# Mutating a minibinder against a Kytococcus acetyltransferase

The target is a predicted acetyltransferase from Kytococcus, possibly a single domain of it.

Target sequence: MSEVTIRSNPETSRYEALLDGEVVGLADYRLAGQTMEITHTETDAGHQGQGIAGQVVRTALDDARSKGLSVIPTCPYVENWISEHPDYQDLLAEKR

Starting minibinder: MNYKKMEMNFEVEGGTISFNVAKMDDGTAYIWDILYDEDGYDPFDDNIYAPIEALRERATAFMKKFLSDEQLEKMLKKMDKFLN

Folding the sequences together gives this model.
């Protein structure tokens, strides 16, 4: 049974979901000081509806917390995801 | 935010399905949906991301599992207005 694994790819500034060696999902980010801006998420069309985007987002946010970073969710999907997950809302950077 | 968002709702067997579209400044869009029924909340926890010109096809392929042909037409009409 194949499982999705999530890895950090700092050379391309993204988190990647892998299935059988292929990238099937991703989250792009930008780092600025102590802030991780998550700008974009994408799931491969052939793998939609399997929770891949949610897994990638969770991993990215867990990693940001472990590194002491605040998060700016400019990606609409990530903004919505955080709004539905109270345990991750403390990561939000103050927005002006 | 630097995007515009629209939500659509459709009555389906077992409840209501929400269909969300976020239009980005770079010619792309995000779609995600949430299914609500009397027994609970059933999100897919995933998204559709595509260029706006491909969005009609992608949304139709996914949503035809849930929507009637009439509802699909309403969805596409509303999406066209929002995206153009």
């Amino acid at each position: 049974m194949s499982e999705v694994t999530i890895r950090s790819n700092p050379e391309t500034s993204r988190y990647e979901a892998l299935l059988d060696g292929e990238v099937v999902g991703l989250a792009d980010y930008r780092l600025a000081g102590q802030t991780m801006e998550i700008t974009h998420t994408e799931t491969d069309a052939g793998h939609q509806g399997q929770g891949i985007a949610g897994q990638v987002v969770r991993t990215a946010l867990d990693d940001a917390r472990s590194k002491g970073l605040s998060v700016i969710p400019t990606c609409p999907y990530v903004e919505n995801w955080i709004s539905e997950h109270p345990d991750y809302q403390d990561l939000l950077a103050e927005k002006r | 935010m630097n995007y515009k968002k629209m939500e659509m709702n459709f009555e389906v067997e077992g409840g209501t399905i929400s269909f969300n579209v976020a239009k980005m400044d770079d010619g792309t869009a995000y779609i995600w949906d949430i299914l609500y029924d009397e027994d609970g909340y059933d999100p897919f926890d995933d998204n559709i991301y595509a260029p706006i010109e491909a969005l009609r096809e992608r949304a139709t392929a996914f949503m035809k599992k849930f929507l009637s042909d009439e509802q699909l037409e309403k969805m596409l009409k509303k999406m066209d207005k929002f995206l153009n």

All structures and outcomes here were computed, and none was tested experimentally.

## Trial 1: Y49Q

Binder Y49, on a strand, rested against target H40 and E42. With glutamine there, the design was less likely to bind, by the model, than the starting sequence, which remained the baseline (the best design so far). No reliable pose emerged, leaving the cause uncertain.

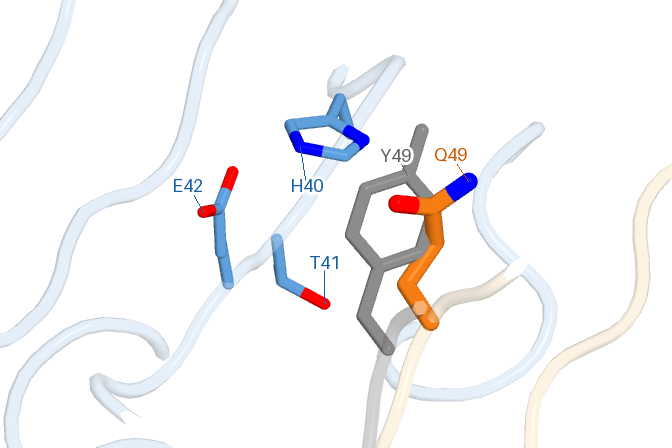
Y49Q beside target H40, T41 and E42, with the old side chain gray, the new one orange and target residues blue. Here and below, any dashes link polar atoms that lie close in one sampled model; the discussion ignores those that don't recur across predictions.

## Trial 2: Y30W and Y49F

Binder Y30 hydrogen-bonded to target H40 and lay against C75 and P76, while binder Y49 touched target H40 and E42. The double mutant underperformed in silico and could not be placed confidently. Both mutations removed a hydroxyl, but their effects could not be separated.

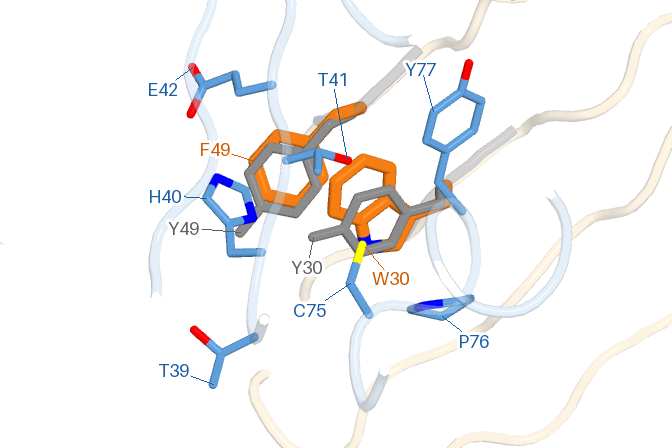
Y30W and Y49F, overlaid on the earlier pose, near target H40, E42, C75 and P76.

## Trial 3: F44Y

Binder loop residue F44 only grazed target G51. Tyrosine left the prediction about level, and the baseline stood. The new ring leaned on target G49, apparently to little benefit.

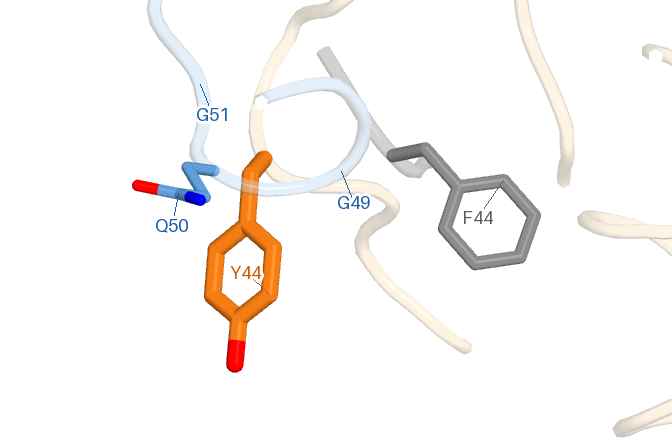
F44Y beside target G49, Q50 and G51.

## Trial 4: Y30E and N47H

Binder Y30 met target H40, C75 and P76. Binder N47 hydrogen-bonded to target T41 and, through its backbone, Q48, and touched Y77. The pair came out behind in the prediction, with no dependable pose. Glutamate may have covered the proline poorly, or histidine may have crowded the loop.

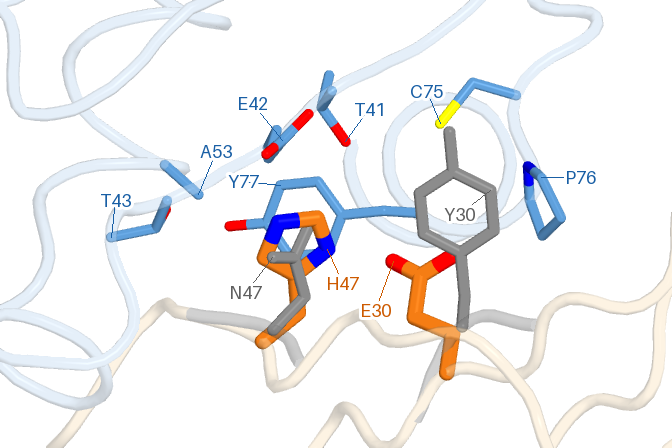
Y30E and N47H near target T41, A53, C75, P76 and Y77.

## Trial 5: N47V and R58K

Binder N47 contacted target T41, Q48 and Y77, while R58, on a binder helix, brushed target A45 and Q48. Predicted binding was essentially unchanged, and neither mutation was kept. V47 nestled against target T41, A53 and Y77 and retained the backbone bond to Q48. K58 made no lasting contact, and binder D45 lost its bond to target W81, so gains and losses may have cancelled.

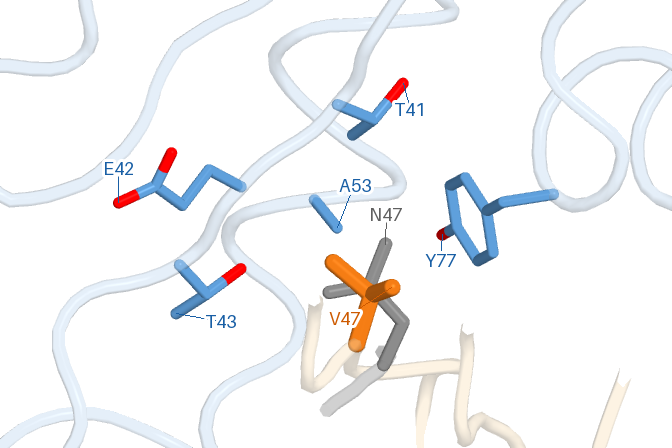
N47V among target T41, A53 and Y77.

## Trial 6: W32Y

Binder W32, on a strand, lay against target P76 and N80. The tyrosine variant was predicted to bind more tightly and became the baseline. Y32 kept both contacts and added target Y77, while binder D33 settled against target N80. The smaller ring probably fitted this helix better, although binder D42 now approached the like-charged target E84.

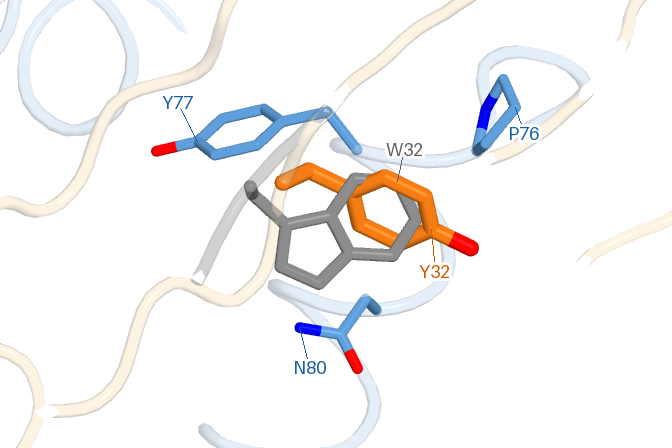
W32Y against target P76, Y77 and N80.

## Trial 7: D46Q

Binder D46 hydrogen-bonded to target T43 and the backbone of G49 and I52. This mutant fell far behind in the prediction and had no credible pose. A short carboxylate suits backbone NH groups at the start of a helix, and the longer, neutral glutamine probably could not replace it.

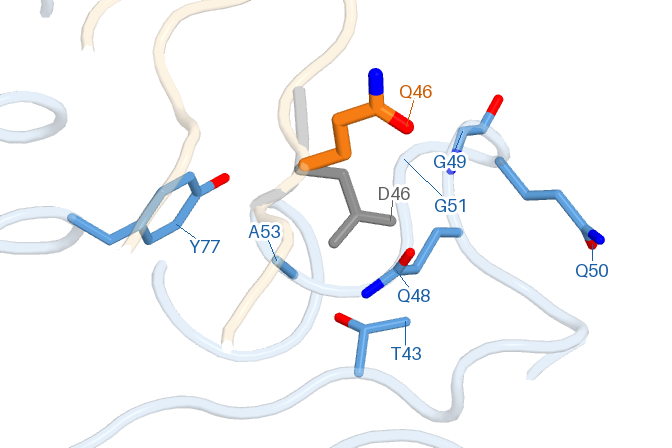
D46Q near target T43, G49, G51 and A53.

## Trial 8: I48A

Binder I48 packed against target Q48. Shortening it gave a design predicted to bind more weakly. Alanine scarcely reached the glutamine, suggesting that isoleucine's bulk, or its preference for strands, mattered.

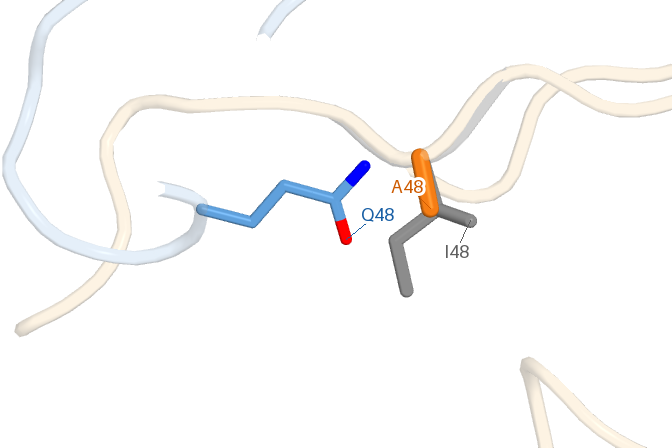
I48A beside target Q48.

## Trial 9: D33N and N47V

Binder D33 hydrogen-bonded to target N80 but sat near the like-charged E84. Binder N47 still contacted target T41, Q48 and Y77. Together the mutations outperformed the baseline in silico, and both were carried forward.

N33 kept the bond to target N80 without the charge conflict, while V47 packed against target T41, E42, A53 and Y77. Relieved repulsion and better packing could both have helped, despite a few contacts lost elsewhere. Valine had brought no net gain alongside R58K, but that different background left the credit unresolved.

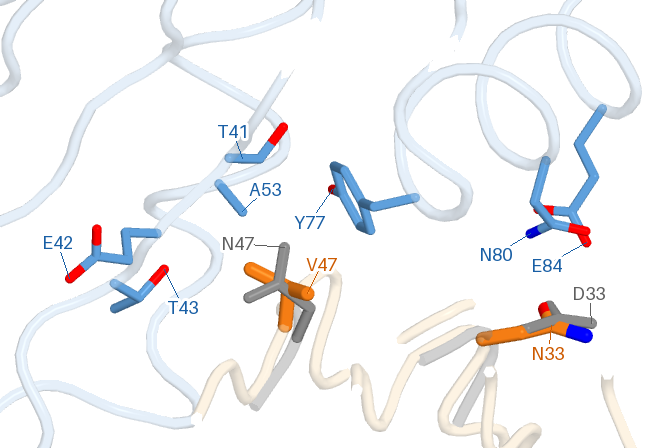
D33N and N47V near target T41, A53, Y77, N80 and E84.

## Trial 10: I48N

Binder I48 now touched target Q48 only lightly. With asparagine, the design was far less likely to bind, by the model. The local contact stayed faint, but binder F44 and D45 lost backbone bonds to target G51 and G54, and binder F62 left target Q48. Isoleucine may therefore have held the neighbouring loop in shape.

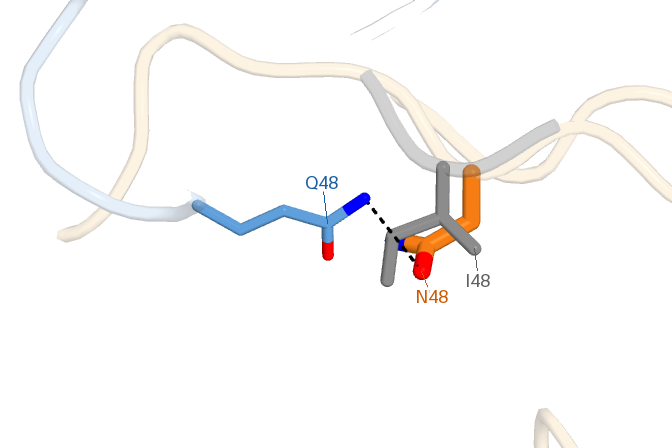
I48N beside target Q48.

## Trial 11: D45N and V47A

Binder D45 hydrogen-bonded to target Y77 and, backbone to backbone, G54. Binder V47 sat among target T41, E42, A53 and Y77. The variant underperformed by a wide margin in silico. N45 preserved those bonds, whereas A47 kept only its packing with target Y77 and backbone bond to Q48. Lost packing was a plausible cause, though the missing charge could also have mattered.

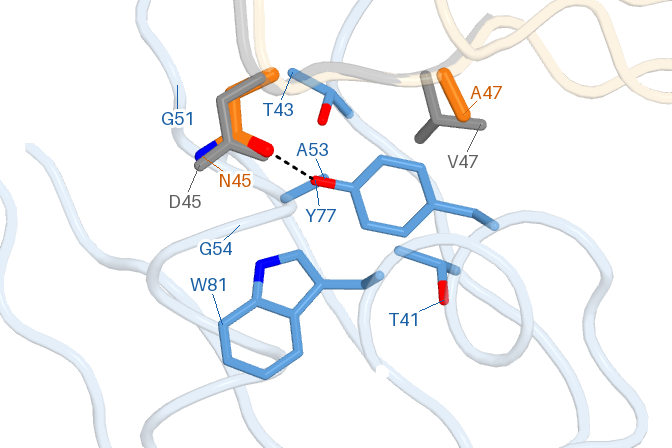
D45N and V47A near target T41, A53, G54 and Y77.

## Trial 12: D46T and R58N

Binder D46 bonded to target T43 and the G49 backbone, and binder R58 rested on target A45. The pair was predicted to bind much more weakly. T46 held the bond to target G49 but lost T43, N58 made no stable contact, and the binder's backbone bonds to target G51 and G54 disappeared. Threonine probably anchored the loop poorly, though R58N may have shared the blame.

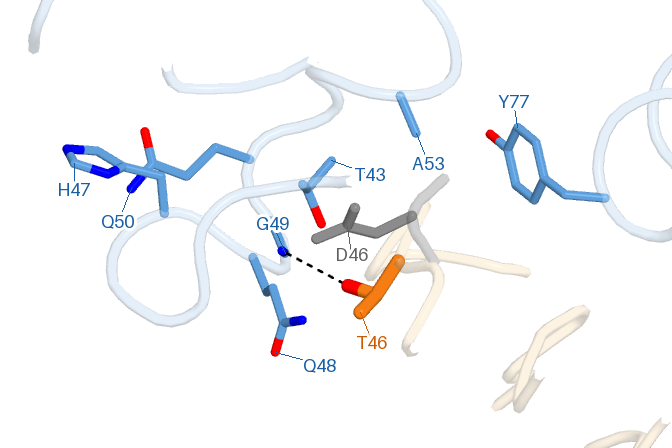
D46T near target T43, Q48 and G49.

## Trial 13: N33H and F62L

Binder N33 bonded to target N80, and binder F62, on a helix, covered target Q48 and G49. This combination came out behind in the prediction. H33 lost steady contact, and L62 only skimmed target Q48. Despite new bonds elsewhere, binder Y32 left target P76 and the backbone bonds to target G51 and G54 broke, suggesting that the binder had shifted.

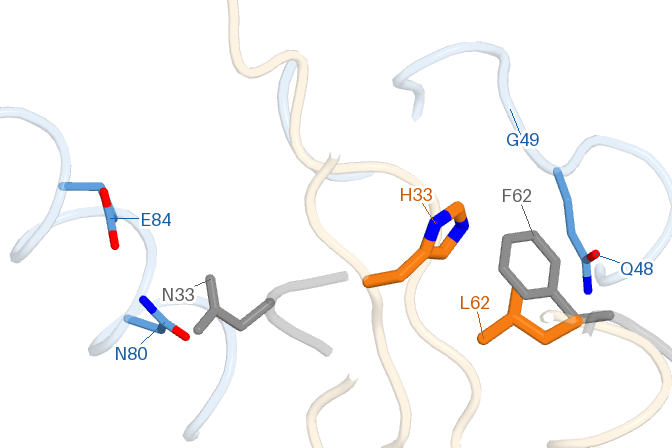
N33H and F62L near target Q48, G49, N80 and E84.

## Trial 14: M1N and Y49T

Binder M1 by now barely reached target T74, while binder Y49 lay on target H40 and E42. The new design was more likely to bind, by the model, and replaced the baseline.

N1 just brushed target E79. T49 kept contact with target E42 and hydrogen-bonded to the T41 backbone, and binder D46 gained bonds to the backbone of target Q50 and A53. A short, strand-favouring residue with a hydroxyl may have fitted where glutamine had not, although Y49T was never tested alone.

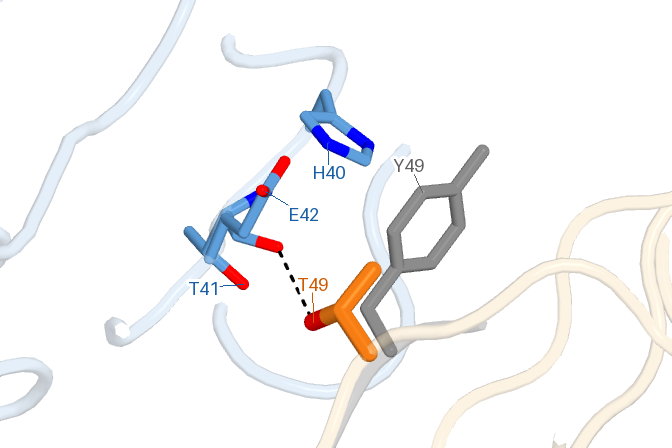
Y49T beside target H40, T41 and E42.

## Trial 15: L35K and M63F

Neither binder L35, on a strand, nor M63, on a helix, consistently touched the target. The mutant performed about as well as the baseline in silico and was not retained. K35 formed a salt bridge with target E84, F63 made no steady contact, and binder Y30 lost its packing against target H40.

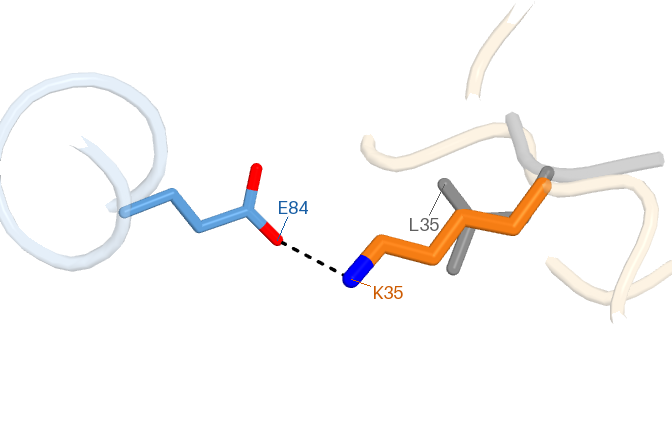
L35K beside target E84.

## Trial 16: L35K and K74E

Binder K74, on the second helix, lacked steady target contact, as did L35. Again the prediction hardly moved, and the baseline stayed. K35 paired with target E84 once more, while E74 made no lasting contact. The salt bridge thus brought no net gain with either partner mutation, perhaps because water competed for the charges.

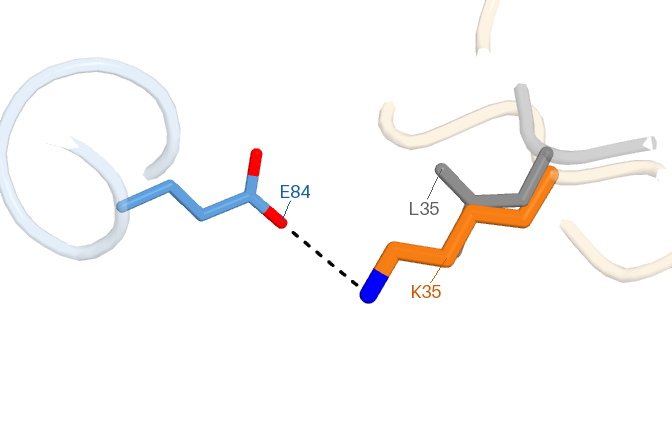
L35K near target E84.

## Trial 17: Y32M and D46L

Binder Y32 packed against target P76, Y77 and N80. Binder D46 bonded to target T43 and the backbone of G49, Q50, G51 and A53. The variant was far less likely to bind, by the model, and yielded no trustworthy pose. Leucine's side chain cannot accept hydrogen bonds, which fitted the earlier losses at position 46, but removing the Y32 ring may also have hurt.

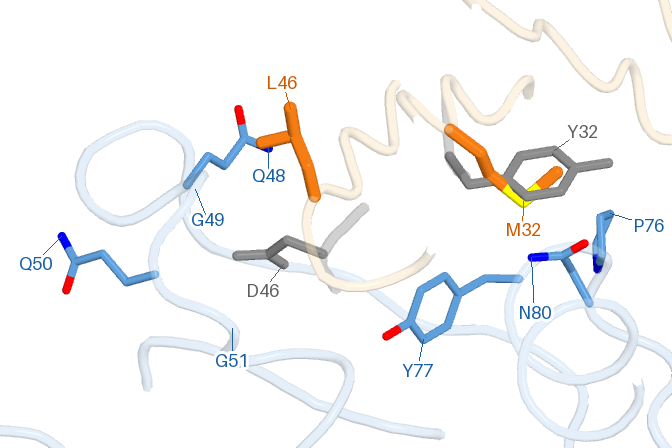
Y32M and D46L, overlaid on the earlier pose, near target G49, G51, P76, Y77 and N80.

## Trial 18: P43D and L55I

Binder P43, in a loop, and L55, on a helix, had no steady target contacts. The pair came out ahead in the prediction and was kept. D43 sat near the like-charged target E84, and I55 made no stable contact. Binder N1 and F62 gained packing against target E79 and G49, respectively, while binder N33 lost its bond to target N80. These contacts did not clearly explain the gain.

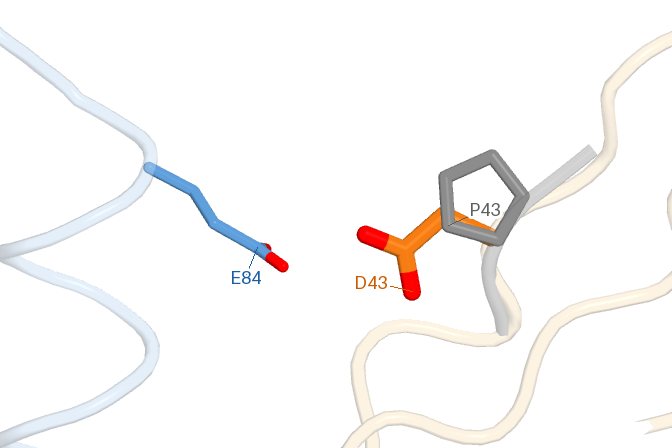
P43D near target E84.

## The resulting design

The best design overall carried M1N, W32Y, D33N, P43D, N47V, Y49T and L55I. It far outperformed the starting design in silico, with a confidently predicted interface.

Final sequence: NNYKKMEMNFEVEGGTISFNVAKMDDGTAYIYNILYDEDGYDDFDDVITAPIEAIRERATAFMKKFLSDEQLEKMLKKMDKFLN

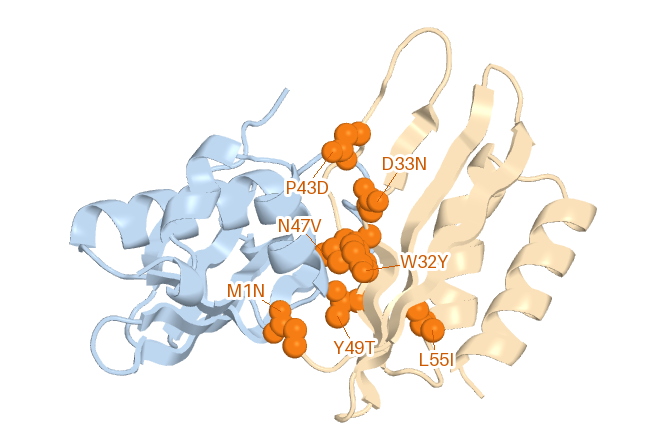
The final complex, with the target pale blue, the binder pale orange and side chains that differ from the start as orange spheres.

## What the target wants

The predictions favored a binder loop anchored by D46, whose carboxylate bonded to target T43 and the backbone from G49 to A53. Every variant replacing it fared far worse. Beside it, they favored backbone bonds from binder F44 and D45 to target G51 and G54, a compact hydrophobic V47 against target T41, A53 and Y77, and a bulky, branched I48. Binder T49 supplied a bond to the target T41 backbone, and F62 covered target Q48 and G49.

Around target P76, the favored design used binder A22, M24 and tyrosines at 3, 30 and 32. Y3 and Y30 also bonded to target E79 and H40, respectively, and tyrosine beat tryptophan at 32. A neutral N33 against target N80 accompanied a gain, although charge pairing near target E84 was a poor guide overall.

The predictions argued against replacing binder D46, putting alanine or asparagine at 48, or placing glutamine at 49. Less certainly, because the mutations came in pairs, they disfavored replacing Y30 or shrinking V47 or F62.